# Substitutions in a minibinder against a *Gigantopelta aegis* tetraphosphatase

The target was bis(5'-nucleosyl)-tetraphosphatase [asymmetrical]-like isoform X1 from *Gigantopelta aegis*, possibly just one domain of it.

Target sequence: MSTELHVRAAGFVLYRRVHGHVEYLLLQARSRKRHWTPPKGRVDPGEEELETAFRETREESGITSHQVDLIEDFRREIHYTVHGNRNKRVIYWLAKLKDPETAVTLSDEHIAYRWCTIDDAVDFLHNYPGMQKLMQEADEFIHSSK

Starting binder: DDEENLRYLLEVLAEPVDPNVDHGMPVDAILSNPDLAARHPDVAAAAEAHEERWYRLKLEERARRARR

Structure prediction before any mutation:
């Protein structure tokens, strides 16, 4: 049975290398909980998920598609299965910032950003175990590839 | 706990919808717990409707910015 309503979103695990160390971009949302998240957002009508990931990253952090290298082999999904068979899905790809000194420019939707080690990222995501797992899998992928 | 999560949803519902205030990830995390949604189905439905209205206003905002 297919779901009656399906919300699709997409984003990036966006990382940089600084002197051999890997750091992940997290943005702090303007919300009641001030939660942290990678760049992401809902897929607009007529968009594919990867287009959404690039658009939301540009809108939320100022980082554009030509400033990152897409790592196509890494693709993960986080699912939210809500009451009444309504499903929400966020797809994440992995992207590497080309120039680690690239500036982050926040939109009004966010109040802060951090370039986090994996340990800091897991701490910031303590209420979101699916996001913690995502970040850990990205970190394992990056270190197994190089 | 369930009481704290219910209070959070009620606080979100009490706020005017603002396209710059994104409650989506916390709301999605709470509503993925089927026990809470089953015990408070009207609140769960209202929270989902609030988030859909948020997204509609966000789309309208993007359309206005694209025309500038």
């Amino acid at each position: 049975m297919s779901t009656e309503l399906h919300v699709r979103a997409a984003g990036f695990v966006l990382y940089r290398r600084v002197h051999g160390h890997v750091e992940y971009l997290l943005l702090q949302a303007r919300s009641r909980k001030r939660h942290w998240t990678p760049p992401k957002g809902r897929v607009d009508p007529g968009e594919e998920e990867l287009e959404t990931a690039f658009r939301e990253t540009r809108e939320e952090s100022g980082i554009t598609s030509h400033q990152v290298d897409l790592i196509e082999d890494f693709r993960r999904e986080i699912h939210y299965t809500v009451h009444g068979n309504r499903n929400k899905r966020v797809i994440y790809w992995l992207a590497k910032l080309k120039d680690p000194e690239t500036a982050v420019t926040l939109s009004d939707e966010h109040i802060a950003y951090r370039w986090c080690t994996i340990d800091d990222a897991v701490d910031f995501l303590h209420n979101y175990p699916g996001m913690q797992k995502l970040m850990q899998e990205a970190d394992e992928f990056i270190h197994s590839s190089k | 706990d369930d009481e704290e999560n219910l209070r959070y949803l009620l606080e979100v519902l009490a706020e005017p919808v603002d396209p710059n205030v994104d409650h989506g990830m916390p709301v999605d995390a709470i509503l993925s717990n089927p026990d809470l949604a089953a015990r408070h189905p009207d609140v769960a439905a209202a929270a989902e409707a609030h988030e859909e209205r948020w997204y509609r206003l966000k789309l309208e905002e993007r359309a206005r910015r694209a025309r500038r």

All structures and outcomes were computed rather than measured, with each effect judged by comparing predicted interfaces.

## Trial 1: L59M

Binder Leu59, in helix 4, rested against target Asp44 and Pro45. After L59M, the target was predicted to be bound about as well as by the parent (the best design so far), which was kept. Methionine only grazed those residues, while binder Glu48 gained a salt bridge to target Lys88.

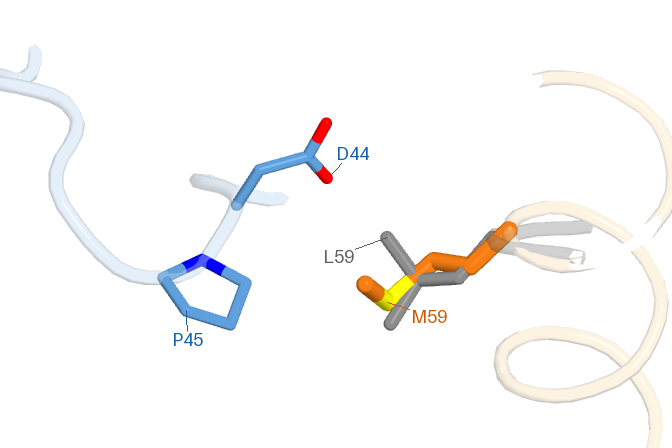
L59M beside target Asp44 and Pro45, with the old side chain gray, the new one orange and target residues blue. Dashes in these pictures mark polar contacts in a single prediction; only those that persist from model to model count as bonds in the text.

## Trial 2: E48D+E52V+Y55F+R62M

In helix 4, Glu48 and Glu52 paired with target Arg86, and Glu52 also with Arg42. Tyr55 hydrogen-bonded to target Val43 and Asp44, and Arg62 bridged to target Asp44, Glu56 and Glu59. The set seemed to hurt predicted binding badly. No reliable pose emerged, perhaps because too much charge pairing disappeared at once.

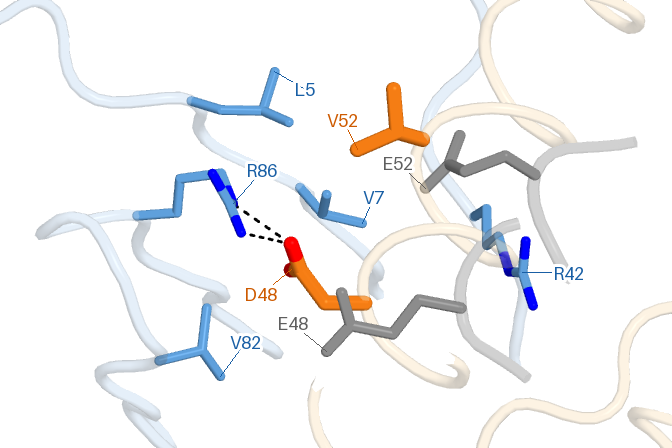
E48D and E52V near target Arg42, Val82 and Arg86.

## Trial 3: W54R

Binder Trp54, in helix 4, had no consistent target contact. Predicted affinity increased with W54R, making this the new parent. Arginine formed a salt bridge with target Glu109, a pairing unavailable to tryptophan and the likely source of the gain.

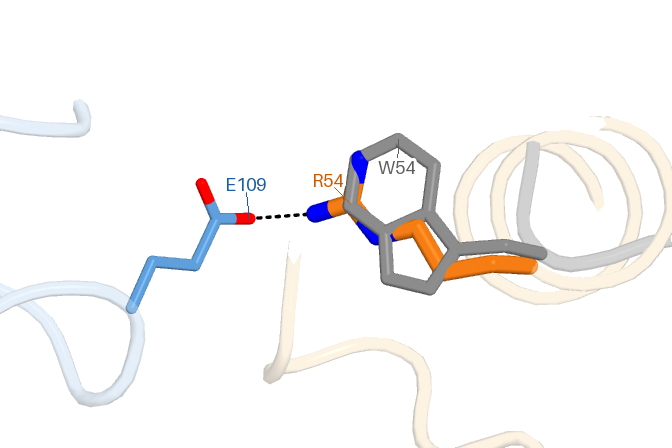
W54R beside target Glu109.

## Trial 4: P26L+D28Y+S32L+A45H

In helix 2, Pro26 touched target Lys33 and His35, Asp28 paired with target Lys88, and Ser32 grazed target Tyr80. Helix 4's Ala45 had no steady partner. The variant's modelled interface bound worse. The larger helix 2 residues all found packing, but the Lys88 bridge vanished and binder Met25 left target Met131, suggesting a disturbed fit.

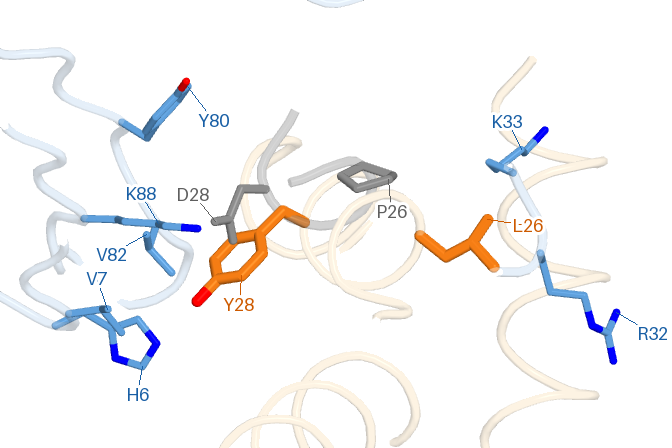
D28Y and P26L near target Arg32, Lys33, Val82 and Lys88.

## Trial 5: V21Y+A29W+K58N+L59K

Binder Val21, Ala29 and Leu59 lay against target Arg30, Tyr128 and Pro45, respectively, while Lys58 paired with target Glu109. The target was predicted to be bound far less well afterward. The binder could not be placed confidently; aromatic rings may have crowded sites suited to small residues.

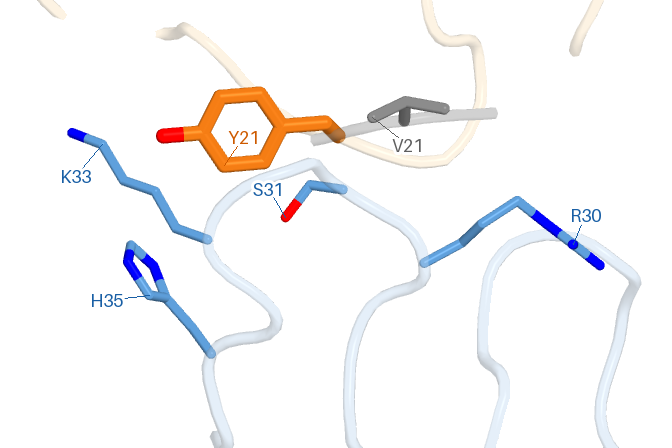
V21Y near target Arg30, Ser31, Lys33 and His35.

## Trial 6: E15N+N20H+A29S+L59M

Binder loop residues Glu15 and Asn20 met target Arg32 and Asp108, while Ala29 and Leu59 touched target Tyr128 and Pro45. The combination looked very damaging to predicted binding and gave no dependable pose. Since L59M alone had been neutral, the other substitutions were likelier causes.

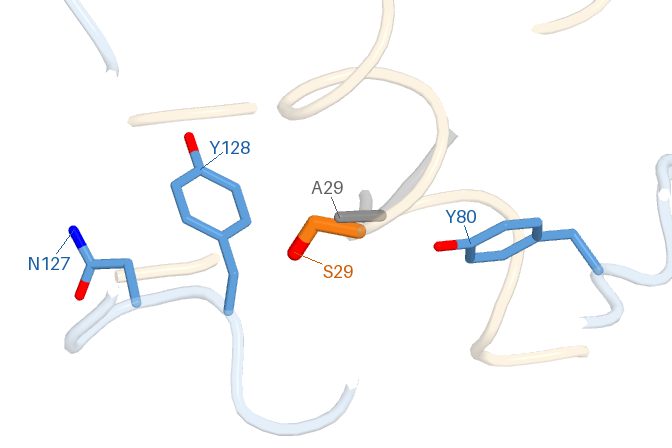
A29S near target Tyr80, Asn127 and Tyr128.

## Trial 7: E15Q+M25Q+D28T+L59I

Binder Met25 nestled among target His35, Thr37, Tyr128 and Met131. Glu15 and Asp28 bridged to target Arg32 and Lys88, and Leu59 touched target Pro45. Computed affinity fell sharply relative to the parent. The pose was uncertain, plausibly because a nonpolar anchor turned polar while salt bridges were removed.

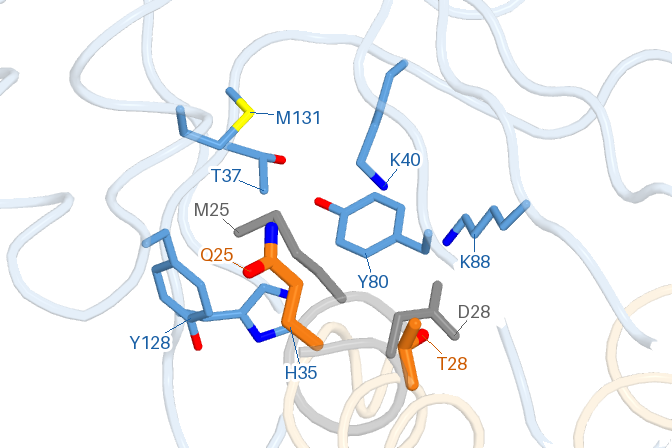
M25Q and D28T near target His35, Lys88, Tyr128 and Met131.

## Trial 8: E61R

Binder Glu61, in helix 4, made no lasting contact. The E61R interface was predicted to bind about the same, so the parent stayed. Arg61 reached target Glu109, but binder Arg54 and Lys58 had already paired with that carboxylate, so another cation probably added little.

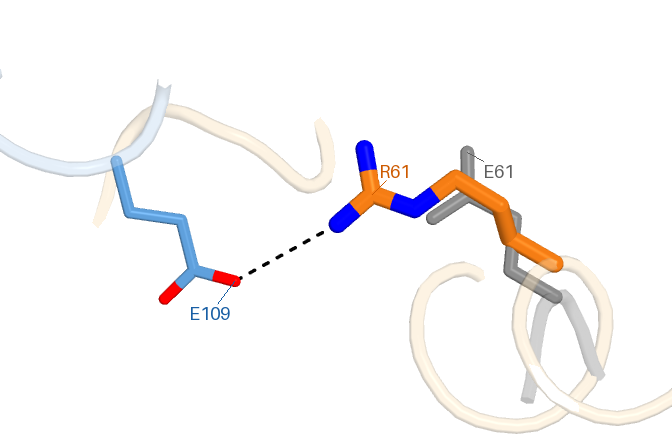
E61R beside target Glu109.

## Trial 9: E48Y+E52D+Y55D+K58Y

Along helix 4, Glu48 touched target Val82, Glu52 and Tyr55 engaged target Arg42, and Lys58 paired with target Glu109. Following these substitutions, much weaker binding was expected. No convincing pose remained. Binder Asp55 may have been repelled by target Asp44, though this was not isolated.

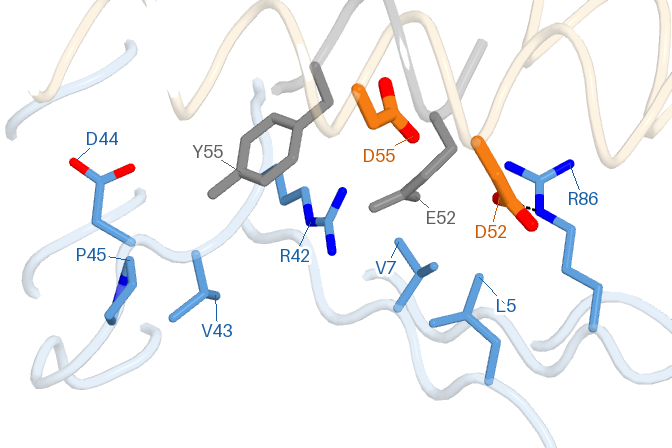
Y55D and E52D near target Arg42, Asp44 and Arg86.

## Trial 10: R56E

Binder Arg56, in helix 4, had no regular partner on the target. R56E appeared neutral in the prediction and was not kept. Glutamate found no partner either, which probably explains why reversing the charge mattered so little.

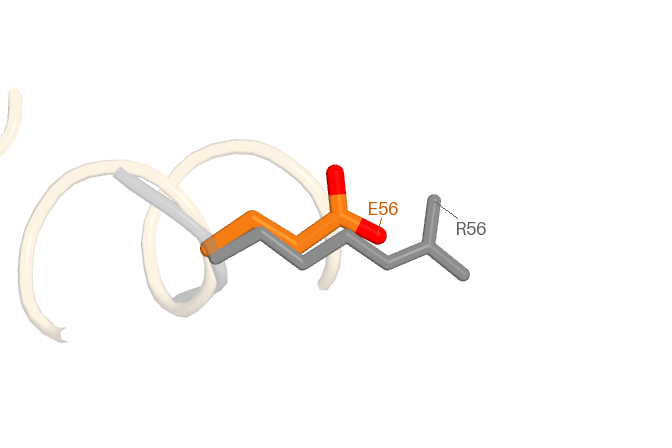
R56E, with no target residue close enough to draw.

## Trial 11: A47L+E48A+A49E+E61R

Of these helix 4 residues, only Glu48 steadily touched the target, at Val82. Modelled affinity rose, and the variant became the parent. Ala48 skimmed target Asn85 and Arg86, Arg61 paired with target Glu109, and Leu47 and Glu49 made no steady contact. Binder Ala37 and Glu52 gained packing against target His83 and Leu5, respectively. E61R alone had been neutral, so the benefit probably needed the other substitutions, perhaps through subtle reseating of the helix.

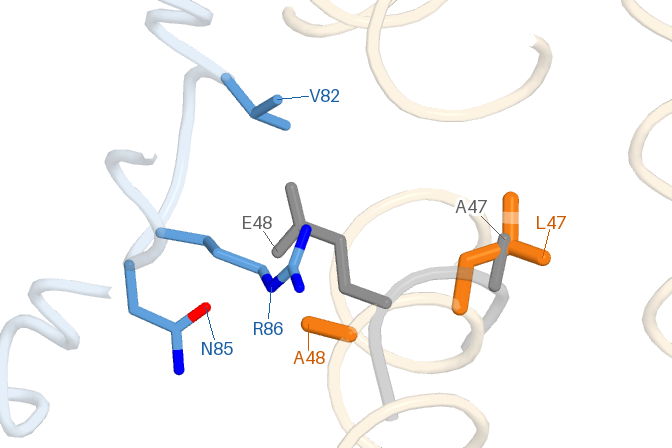
E48A and A47L near target Val82, Asn85 and Arg86.

## Trial 12: Y8R+E15W+D28F+A48H

Binder Tyr8, in helix 1, lay against target Arg32 and Lys33. Glu15 paired with target Arg32, Asp28 with target Arg86 and Lys88, and Ala48 grazed that Arg86. The computed interface bound far worse. Every new residue made contact, but those salt bridges were gone and binder Arg8 sat near target Lys33. Packing apparently could not replace charge complementarity.

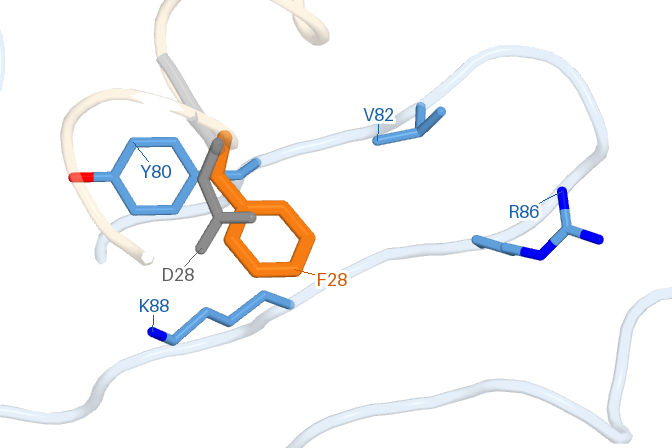
D28F near target Tyr80, Val82, Arg86 and Lys88.

## Trial 13: D28L

Besides its salt bridges, binder Asp28 leaned on target Tyr80. After D28L, the target was predicted to be held about equally well, and the parent stayed. Leucine packed against target Tyr80 and Lys88, suggesting that this particular charge was dispensable when nonpolar contact took its place.

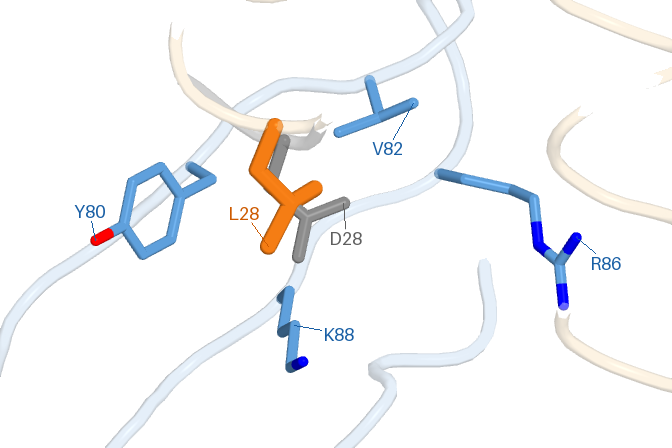
D28L near target Tyr80, Arg86 and Lys88.

## Trial 14: H23N+E52H+Y55L+L59I

Binder His23 hydrogen-bonded to the backbone of target Arg32, Glu52 bridged to target Arg42 and Arg86, and Tyr55 and Leu59 covered target Arg42 through Pro45. The set seemed to hurt modelled binding. Asn23 kept the backbone bond, but His52 lost the salt bridges, Leu55 the hydrogen bonds and Ile59 the Pro45 contact, pointing toward helix 4 as the cause.

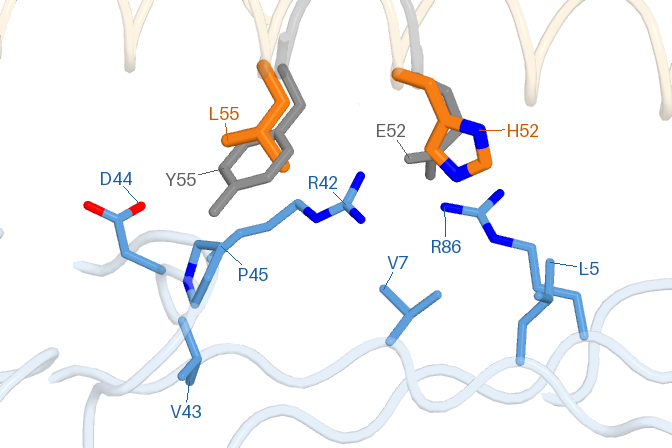
Y55L and E52H near target Arg42, Asp44 and Arg86.

## Trial 15: E11Y+D22Y+L31W+S32F

Binder Glu11 paired with target Arg32, and Asp22 bonded backbone to backbone with target Arg30. Leu31 packed against target Val82, which Ser32 brushed. Predicted affinity dropped steeply. Without a trustworthy pose, added bulk and lost negative charge both remained possible explanations.

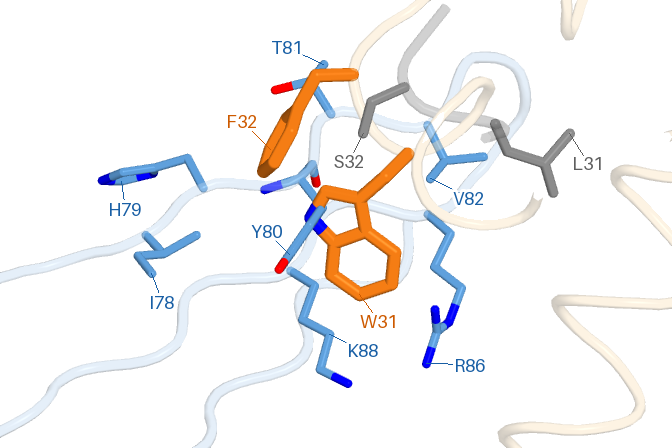
L31W and S32F, laid onto the earlier design's pose, near target Tyr80 and Val82.

## Trial 16: S32Q+E52D+Y55F+L59M

Binder Ser32 grazed target Tyr80, Glu52 paired with target Arg42 and Arg86, and Tyr55 and Leu59 both met target Asp44. The variant was predicted to bind much like the parent and was not adopted. Asp52 kept the bridges, Met59 kept its packing, and Phe55 lost the hydrogen bonds but lay against target Arg42, Val43 and Pro45. Compensation may have come from Gln32 bonding to the backbone of target His79, or from new salt bridges at binder Asp22 and Glu51.

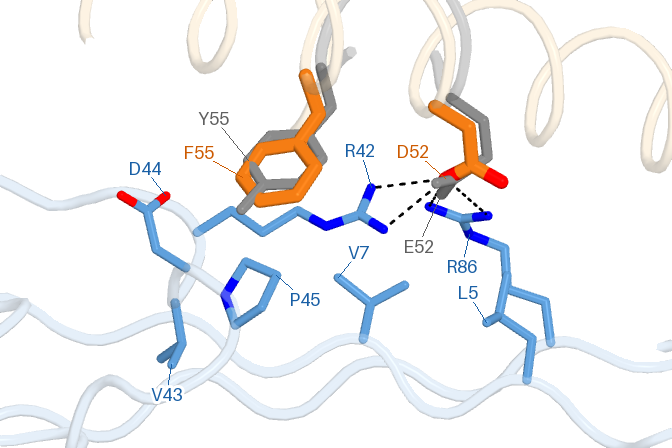
Y55F and E52D near target Arg42, Val43, Pro45 and Arg86.

## Trial 17: L31R+E51K+E52D+L59I

Binder Leu31 and Leu59 touched target Val82 and Pro45. Glu51 skirted target Arg42 and Arg86, the partners of binder Glu52. Afterward, the target was expected to be bound far more weakly. No clear pose formed, possibly because the new positive charges faced an already basic patch.

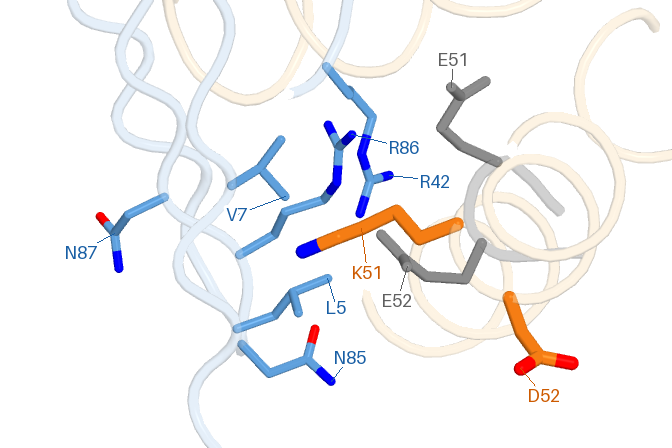
E52D and E51K, overlaid on the earlier design's pose, near target Arg42 and Arg86.

## Trial 18: E15W+P19Q+V21Q+L31M

In the binder's loop, Glu15 paired with target Arg32, Pro19 grazed target Glu109 and Val21 touched target Arg30. Helix 2's Leu31 met target Val82. These substitutions looked severely harmful to predicted binding. The placement was too uncertain for contacts to explain why.

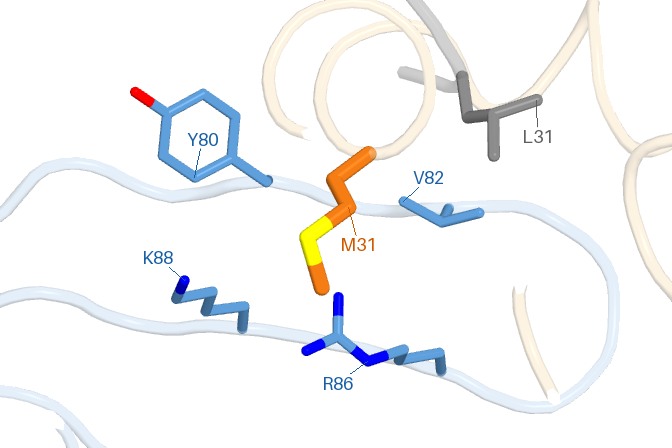
L31M, set on the earlier design's pose, near target Tyr80 and Val82.

## Trial 19: E15V+P34V+A44L+Y55D

Binder Glu15 engaged target Arg32, and Tyr55 target Arg42 through Asp44. Pro34, in helix 3, rested on target His83, which Ala44 brushed. Computed affinity decreased greatly, leaving no credible pose. Losing the Arg32 bridge and placing an acid beside Asp44 may both have contributed.

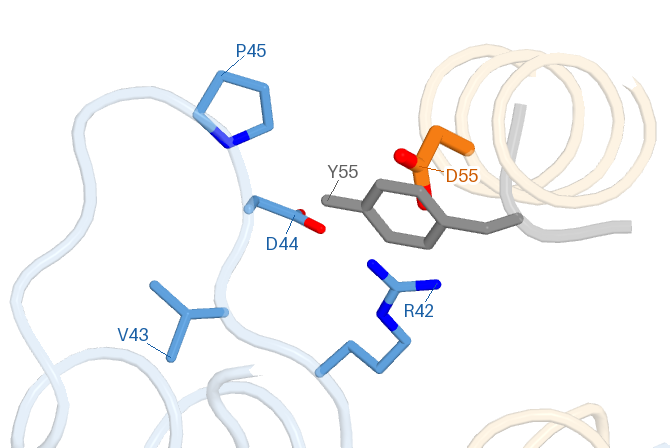
Y55D near target Arg42, Val43, Asp44 and Pro45.

## The final design and what the predictions favor

The best design came from trial 11 and carried A47L+E48A+A49E+W54R+E61R. It was predicted to bind far better than the start, with a confidently modelled interface.

Final binder: DDEENLRYLLEVLAEPVDPNVDHGMPVDAILSNPDLAARHPDVAAALAEHEERRYRLKLERRARRARR

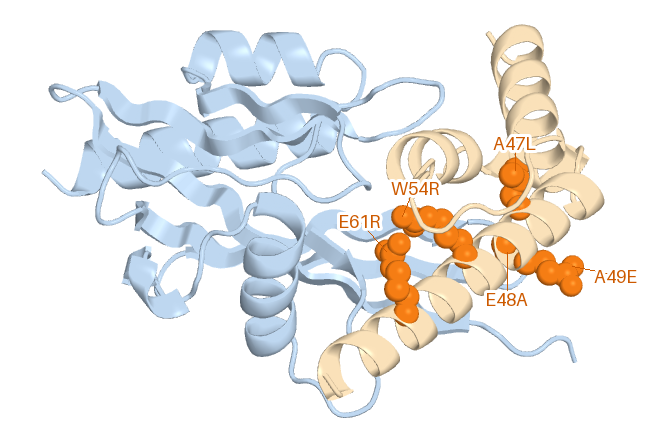
The final complex, with the target pale blue, the binder pale orange and side chains that differ from the start as orange spheres.

The predictions favored acids at binder positions 11 and 15, facing target Arg32, and at 52, facing target Arg42 and Arg86. Farther along helix 4, they favored cations facing target Glu109, Asp44 and Glu59. W54R was the only isolated gain, although its bridge was not among the final contacts, where binder Lys58 and Arg61 held Glu109.

Packing relied on nonpolar binder residues: Val21 on target Arg30; Met25, Pro26 and Ala29 around target Tyr128; Leu31 on target Val82; and Leu59 on target Pro45. Position 55 appeared to prefer an aromatic ring, while 28 accepted leucine and 59 methionine.

The warnings all came from combined substitutions, so they are tentative. The predictions favored designs that avoided removing binder Glu15, putting an acid at 55, crowding helix 2 with bulky residues, or pointing cations at the target's basic patches.